Student: The target is an acyl-CoA dehydrogenase from Bradyrhizobium, possibly just one domain, and the site is a mostly helical surface with a few loop residues.

The target sequence is: MNYAEFTNDSLTMMYEAVRGALAADDALRGEGEEPRFRVRETPEWKLHASALEAEMLKRGMFFGAIDWSSGQPDLPFER

The binder is a nanobody, starting from: EVQLVESGGGLVQPGGSLTLSCAASGSISNFLAMAWYRQAPGKKRELVAGIDIDDFTIYMDSVKGRFTISRDNAKNSVYLQMNSLRAEDTAVYYCAAAVWLDGDEEVYWGQGTLVTVSS

The two are predicted to dock like this:
Amino acid sequence: MNYAEFTNDSLTMMYEAVRGALAADDALRGEGEEPRFRVRETPEWKLHASALEAEMLKRGMFFGAIDWSSGQPDLPFER
Amino acid sequence: EVQLVESGGGLVQPGGSLTLSCAASGSISNFLAMAWYRQAPGKKRELVAGIDIDDFTIYMDSVKGRFTISRDNAKNSVYLQMNSLRAEDTAVYYCAAAVWLDGDEEVYWGQGTLVTVSS
């Protein structure tokens, strides 16, 4: 993906979409259910989020960073 | 592939109201977010409102309090309720959807619906 081709507004919406997917997974995990999008378990998600952050920072954009530390990451093969 | 079809555009007087609809082909349950963008002649396309899978919403400053985005998963649709319309709201309005597909976030666009607010 070429992140430099997106507008500031599109980068913002794409980043919020990652935050929303993570929040949805964490809510399910808090109820003892399997995560829907497997965001914490799928390295492509975090790579994508990091690439969005890098582009937004390069442009001097302000954004609230995703908190990857909340909502305990229980991978299917761990714990 | 996702196809998005906007409808509900038209001519409206200043201060009037209009509801835009965006119907999606395929399963909207896989959508990470849906949004409305607009583009006036000679201007850049700009985000108007967005709603994510967790029902978090964002709005551009000039439409806050006047526009409301909503989603109906049963109808595979997203809506934009536009109230207190102004001449500067005149634009082609586009529906967009963000989907996680093949390890990447993909954004799909509709063809647009014209909203004209006559002065």

How should I read the comparisons?

Tutor: Every structure and outcome is computed rather than measured, with each effect judged by comparing predicted interfaces. Each round is set against the parent sequence, meaning the best design so far. Numbering runs sequentially along each chain and follows no antibody scheme.

Student: What happens on changing the binder's tryptophan 100 to tyrosine, in CDR3?

Tutor: Predicted binding is reduced. Trp100 rests against the target's Glu44, Trp45 and His48, and a smaller ring may cover that patch less well. The variant has no reliable pose, so its contacts are unknown.

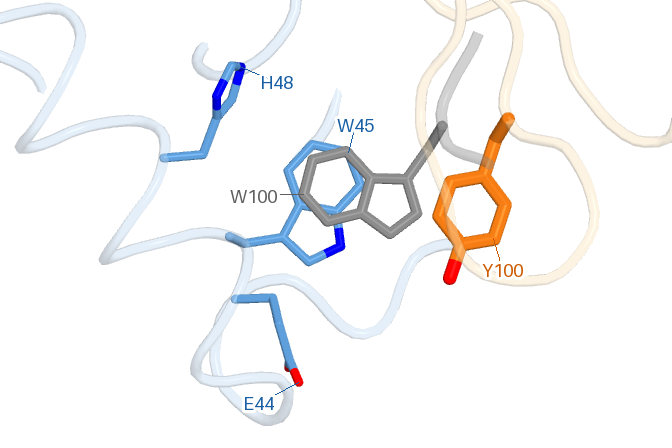
Tryptophan 100 to tyrosine is overlaid on the parent pose, with the old side chain gray, the new one orange, and target Glu44, Trp45 and His48 blue. These views use one predicted model apiece and draw its polar contacts as dashes; some don't hold up in repeat predictions, and the text doesn't count them.

Student: What if that swap comes with serine 29 to aspartate and isoleucine 53 to valine?

Tutor: The combination is computed to be unfavorable. In the parent, CDR1's Ser29 makes a backbone hydrogen bond with target Arg36, and CDR2's Ile53 touches target Phe37. The variant cannot be placed confidently, and the swaps' effects cannot be separated.

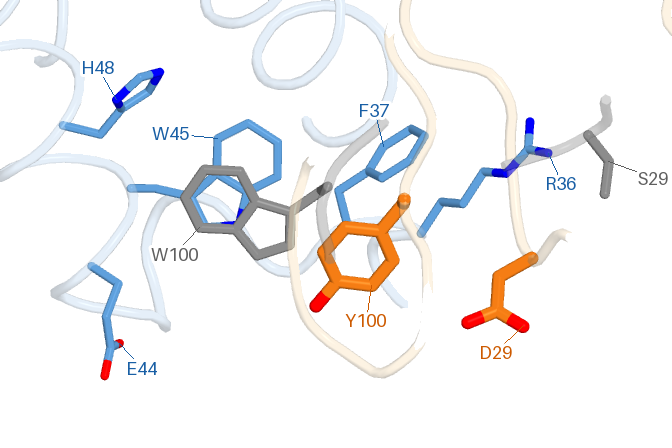
Tryptophan 100 to tyrosine and serine 29 to aspartate are overlaid on the parent pose near target Arg36, Phe37 and Trp45.

Student: And tryptophan 100 to leucine alone?

Tutor: Predicted affinity decreases, again without a dependable pose. Leucine is hydrophobic too, so I infer that the patch around target Trp45 prefers a broad, flat ring.

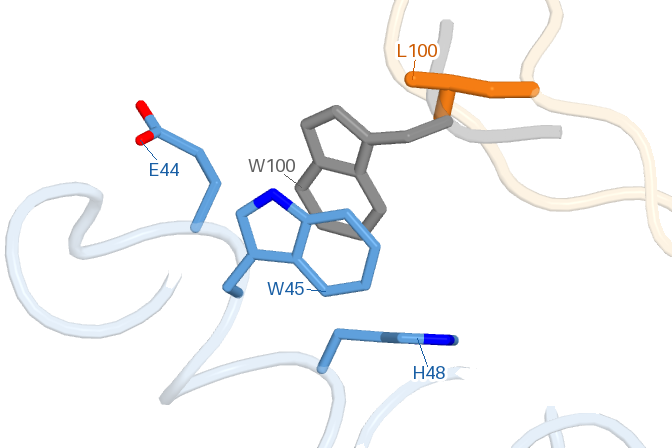
Tryptophan 100 to leucine appears beside target Glu44, Trp45 and His48.

Student: How about glutamate 105 to alanine, also in CDR3?

Tutor: That variant is less likely to bind, by the model. Glu105 lies against target Met14 and His48 and hydrogen-bonds to the histidine. Alanine's methyl group cannot make that bond, a plausible cost, though the new pose is uncertain.

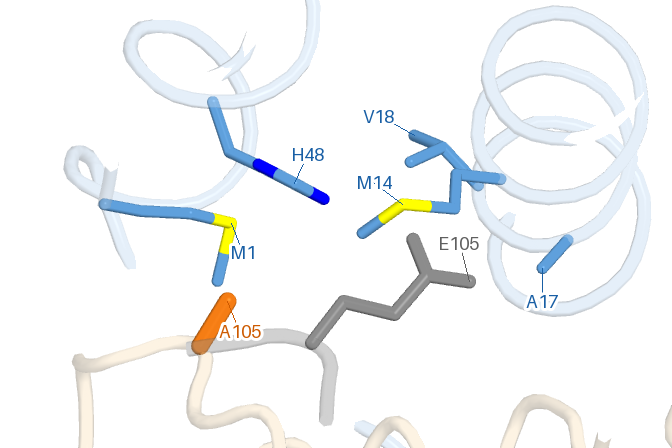
Glutamate 105 to alanine is shown with target Met14 and His48.

Student: What about glycine 103 to aspartate with glutamate 105 to arginine?

Tutor: The predicted effect is negative, so the start remains the parent sequence. Gly103 only grazes target Glu44, but may give CDR3 useful flexibility. Arginine puts a long, positive side chain where an acid meets target His48. No trustworthy pose shows which matters.

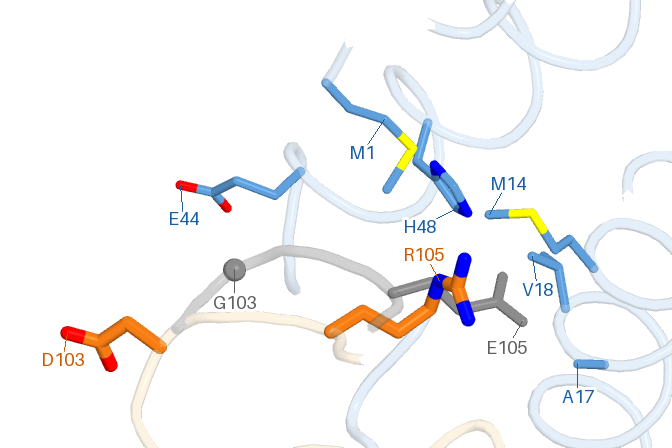
Glycine 103 to aspartate and glutamate 105 to arginine are overlaid on the parent pose near target Met14, Glu44 and His48.

Student: Take aspartate 52 to threonine, phenylalanine 56 to histidine and valine 107 to leucine.

Tutor: Predicted binding is greatly improved, and this becomes the parent sequence. In CDR2, Asp52 holds a negative charge near target Glu16, whereas neutral Thr52 fits against Glu16 and Ala17. His56 keeps little of phenylalanine's contact with that glutamate. In CDR3, Val107 touches target Met14, while the longer leucine reaches target Phe6. Relief of charge repulsion is a likely contributor, but no swap is isolated.

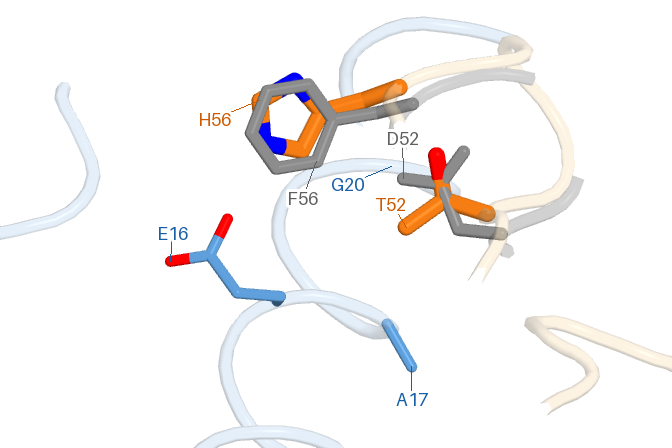
Aspartate 52 to threonine and phenylalanine 56 to histidine appear with target Glu16, Ala17 and Gly20.

Student: What follows from leucine 32 to isoleucine with histidine 56 to arginine?

Tutor: Predicted affinity increases, and both swaps carry forward. In CDR1, Ile32 keeps leucine's contacts with target Ala17, Phe37 and Trp45 and adds Ala21, so its branching may suit this hydrophobic patch. Arg56 lies along target Arg19 despite their like charges. Either swap could be responsible.

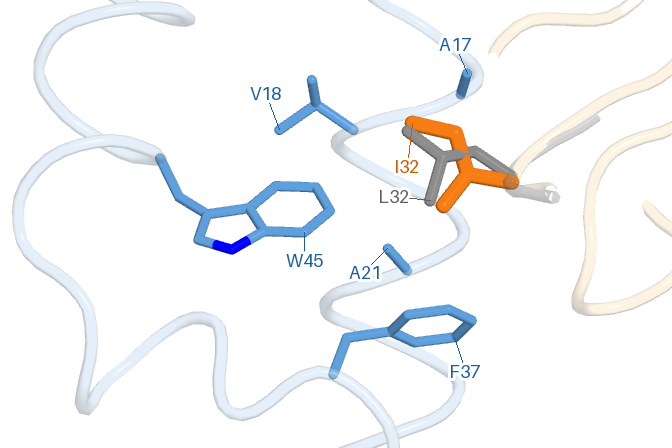
Leucine 32 to isoleucine is shown among target Ala17, Ala21, Phe37 and Trp45.

Student: And next door, phenylalanine 31 to isoleucine?

Tutor: This swap is computed to be favorable and joins the parent sequence. Both side chains merely brush target Phe37, so the contacts do not explain the gain.

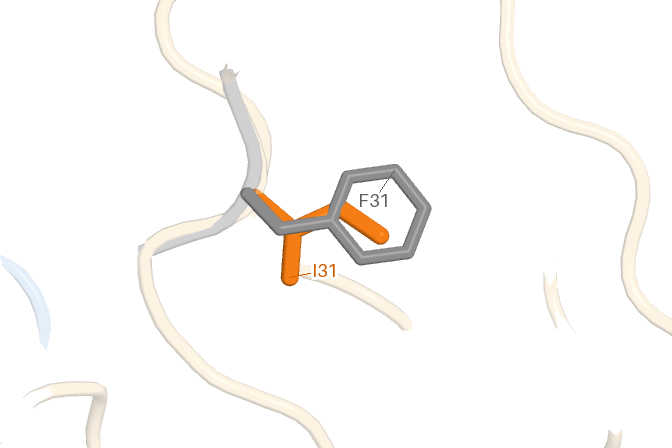
Phenylalanine 31 to isoleucine is shown with no target residue close enough to draw.

Student: What about alanine 33 to phenylalanine, threonine 52 to histidine and tryptophan 100 to tyrosine?

Tutor: Predicted binding is sharply reduced. Phe33 adds target Met13 and Glu16 to alanine's contact with Ala17, and His52 hydrogen-bonds to Glu16. However, Tyr100 retains only target Trp45, while binder Ile53 and Asp54 lose target Gly20 and Ala23, respectively. The bulkier residues may gain local contacts by displacing their neighbors.

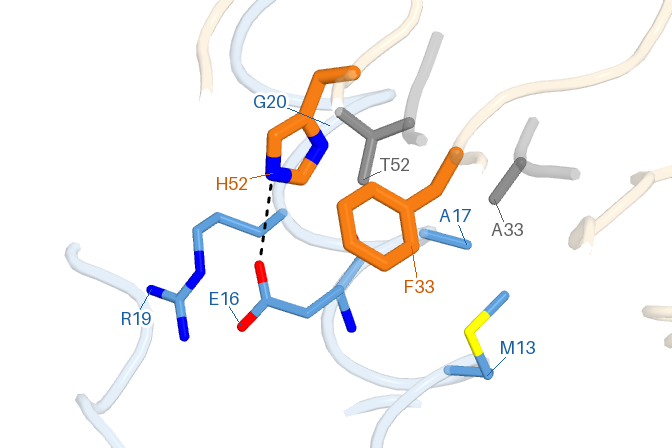
Threonine 52 to histidine and alanine 33 to phenylalanine appear with target Met13, Glu16 and Ala17.

Student: How does tryptophan 100 to leucine fare with aspartate 104 to serine?

Tutor: The predicted effect is strongly negative. Leu100 touches target Phe37 and Trp45 but gives up Glu44 and His48. Ser104 scarcely reaches target Met1, where aspartate rests, and binder Ile32 loses target Trp45. This fits a need for tryptophan's breadth, though serine may share the blame.

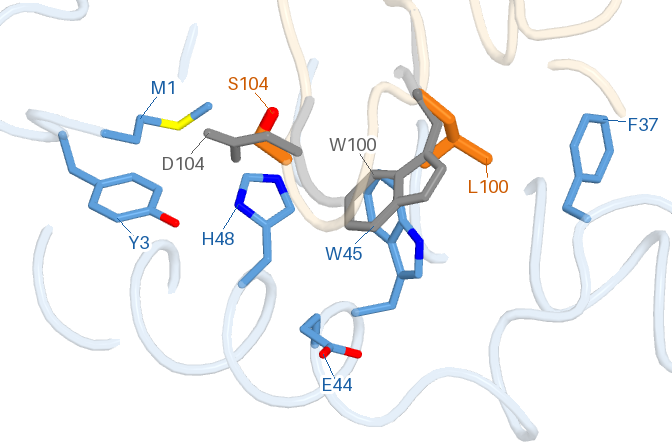
Tryptophan 100 to leucine and aspartate 104 to serine appear with target Met1, Phe37, Glu44, Trp45 and His48.

Student: And aspartate 104 to proline with glutamate 105 to tyrosine?

Tutor: Predicted affinity decreases. Pro104 has no consistent target contact. Tyr105 touches target Met1, Met14 and His48 but lacks glutamate's hydrogen bond. Binder Ile32, Ala33 and Ala35 also lose contacts, suggesting that changes in CDR3 disturb how CDR1 sits.

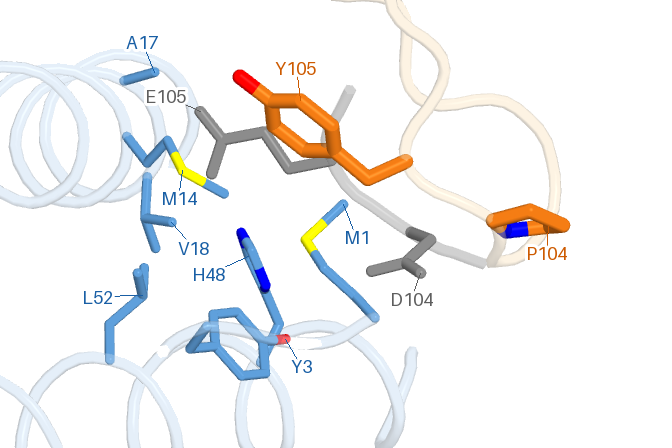
Aspartate 104 to proline and glutamate 105 to tyrosine are shown near target Met1, Met14 and His48.

Student: What comes of arginine 56 to threonine with leucine 107 to isoleucine?

Tutor: Predicted binding is essentially unchanged, and the parent sequence stays. In that parent, Arg56 forms a salt bridge with target Glu16 but also sits near positive Arg19. Threonine gives up both, so the effects may cancel. Ile107 keeps leucine's current partners, target Phe6 and Met14, and adds Ser10.

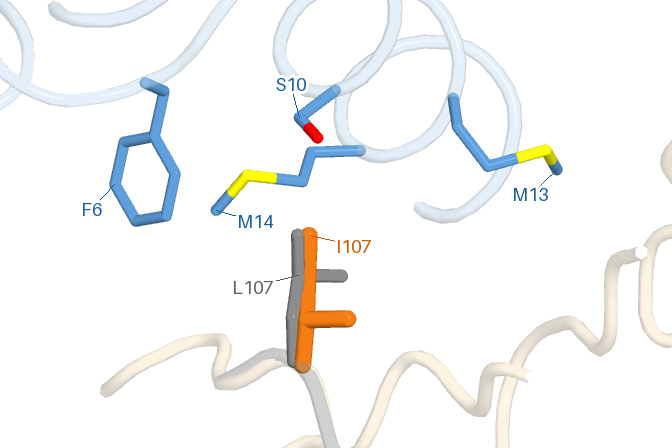
Leucine 107 to isoleucine appears beside target Phe6, Ser10 and Met14.

Student: What about a round combining isoleucine 53 to asparagine, tryptophan 100 to leucine and glutamate 105 to serine?

Tutor: That design is far less likely to bind, by the model. In the parent, Ile53 lies against target Gly20 and Phe37, while Trp100 and Glu105 both meet target His48. The variant adopts a different pose, where neither Asn53 nor Leu100 holds a lasting contact and Ser105 touches target Ala54 instead. Removing several supports together may leave too little to keep the original orientation.

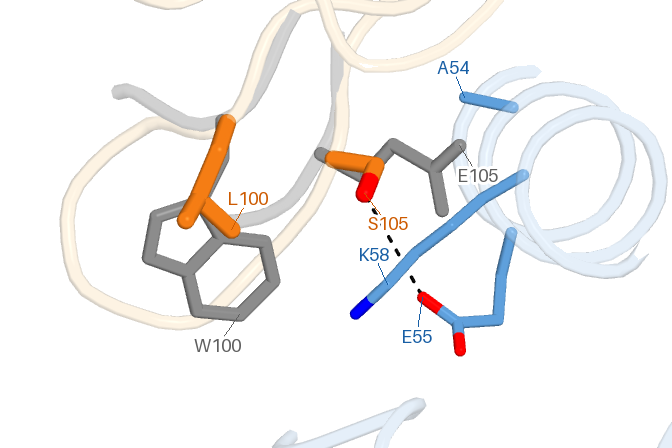
Glutamate 105 to serine and tryptophan 100 to leucine are shown with the parent overlaid on the new pose, near target Ala54, Glu55 and Lys58.

Student: And arginine 56 to asparagine by itself?

Tutor: The predicted effect is about neutral, and arginine is retained. Asn56 hardly touches target Glu16, so the salt bridge seems dispensable, perhaps because repulsion from target Arg19 offsets it.

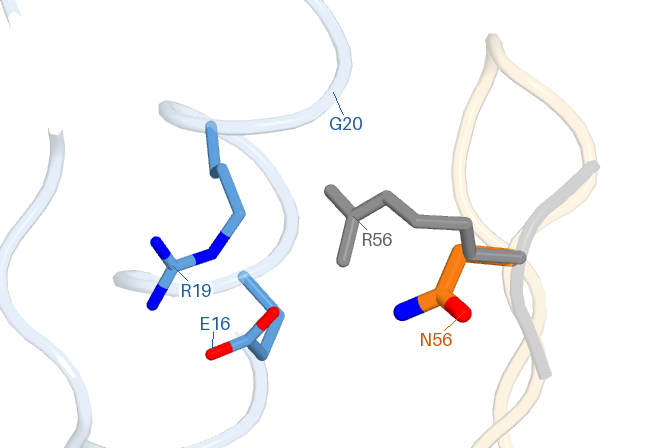
Arginine 56 to asparagine appears with target Glu16, Arg19 and Gly20.

Student: How about threonine 52 to serine with glutamate 105 to phenylalanine?

Tutor: Predicted affinity decreases steeply. Serine lacks threonine's methyl group and only skims target Glu16 and Ala17. Phe105 rests against target Met1, Trp45 and His48, but leaves Met14, and its ring cannot replace glutamate's hydrogen bond. Farther away, the binder's framework Leu47 loses its backbone hydrogen bond to target Asp9, and binder Ile32 loses target Ala21. As with tyrosine, a ring at 105 may unsettle the wider interface, though neither ring is tried alone.

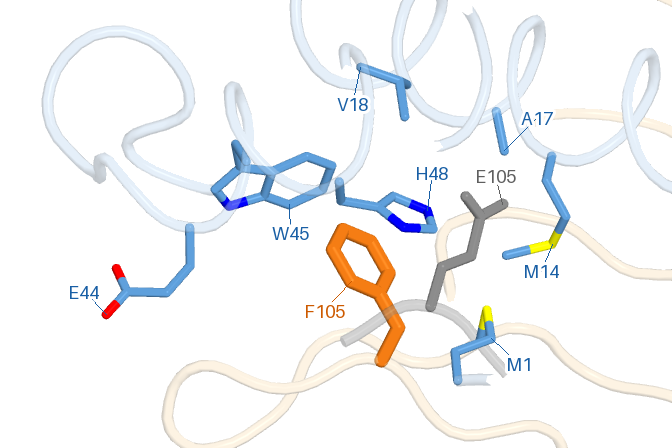
Glutamate 105 to phenylalanine is shown among target Met1, Met14, Trp45 and His48.

Student: What happens with isoleucine 32 to glycine, alanine 33 to aspartate and tryptophan 100 to leucine?

Tutor: Together they are computed to be highly unfavorable. Glycine removes the side chain that sits among target Ala17, Ala21, Phe37 and Trp45. Aspartate brings a charge to where alanine meets nonpolar target Ala17, next to acidic Glu16, and leucine again takes away tryptophan's broad ring. Each is a plausible cost, but the variant's pose is too uncertain to show new contacts.

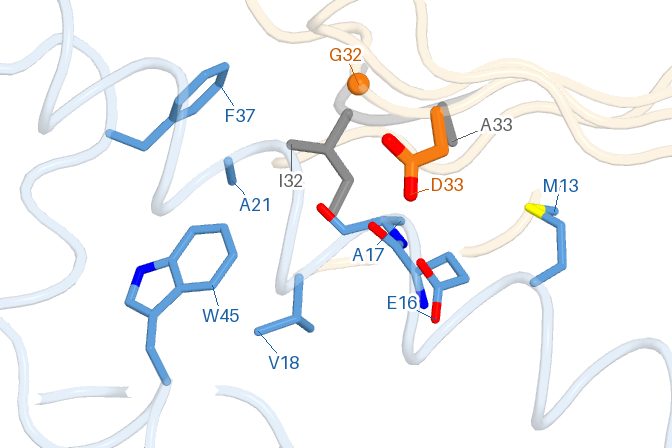
Alanine 33 to aspartate and isoleucine 32 to glycine are overlaid on the parent pose near target Glu16, Ala17, Ala21, Phe37 and Trp45.

Student: And alanine 33 to tyrosine, isoleucine 53 to glycine and alanine 98 to valine?

Tutor: Predicted binding is much reduced. Tyr33 keeps target Ala17 and adds Met13, but Gly53 gives up isoleucine's hold on target Gly20 and Phe37. In CDR3, Val98 loses alanine's contact with target Met13 despite being larger. Binder Ile58 gains target Thr12 and Met13, while binder Ile32 and Ala35 each lose a contact and Leu47 loses its hydrogen bond. Extra bulk may keep the binder from lying close along the helix, though the missing isoleucine could matter as much.

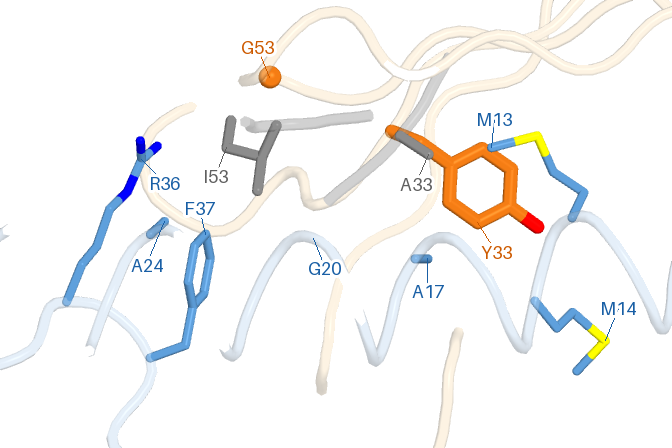
Alanine 33 to tyrosine and isoleucine 53 to glycine appear with target Met13, Ala17, Gly20 and Phe37.

Student: Which design ranks highest overall?

Tutor: The current parent sequence, which carries Ile31, Ile32, Thr52, Arg56 and Leu107. Its predicted binding is greatly improved over the start, and its interface is modelled with confidence.

Its sequence is: EVQLVESGGGLVQPGGSLTLSCAASGSISNIIAMAWYRQAPGKKRELVAGITIDDRTIYMDSVKGRFTISRDNAKNSVYLQMNSLRAEDTAVYYCAAAVWLDGDEELYWGQGTLVTVSS

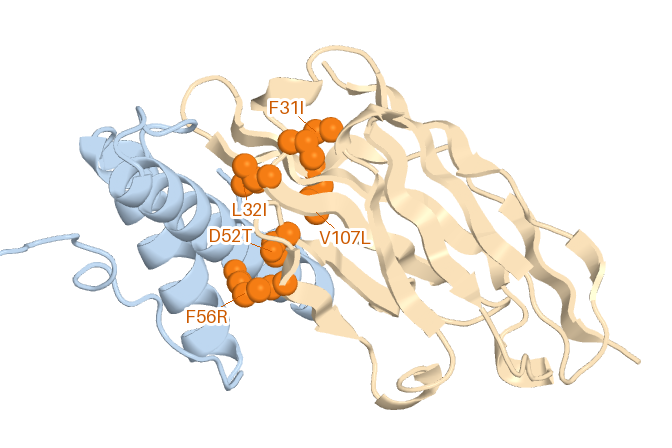
The whole final complex is shown with the target pale blue, the binder pale orange, and the side chains that differ from the start as orange spheres.

Student: So what does this target want from a binder?

Tutor: In CDR3, the predictions favor tryptophan at 100, spanning target Glu44, Trp45 and His48, and glutamate at 105, hydrogen-bonded to that histidine. Single swaps support both choices. They also favor isoleucine over phenylalanine at 31, for no reason evident in the contacts.

From combined swaps, the predictions lean toward isoleucine at 32 and 53 against the hydrophobic surface around target Phe37, a compact, neutral threonine at 52 beside target Glu16, and leucine or isoleucine at 107 against target Phe6 and Met14. The favored pose also keeps hydrogen bonds from binder Ser29, Tyr37 and Leu47 to target Arg36, Ser10 and Asp9, respectively. Binder position 56 is more forgiving, with arginine, asparagine and threonine faring about equally.

The predictions disfavor designs with a smaller side chain at 100, a replacement for glutamate at 105, an acid close to target Glu16, or added bulk where binder Ala33 and Ala98 lie against the target's helix.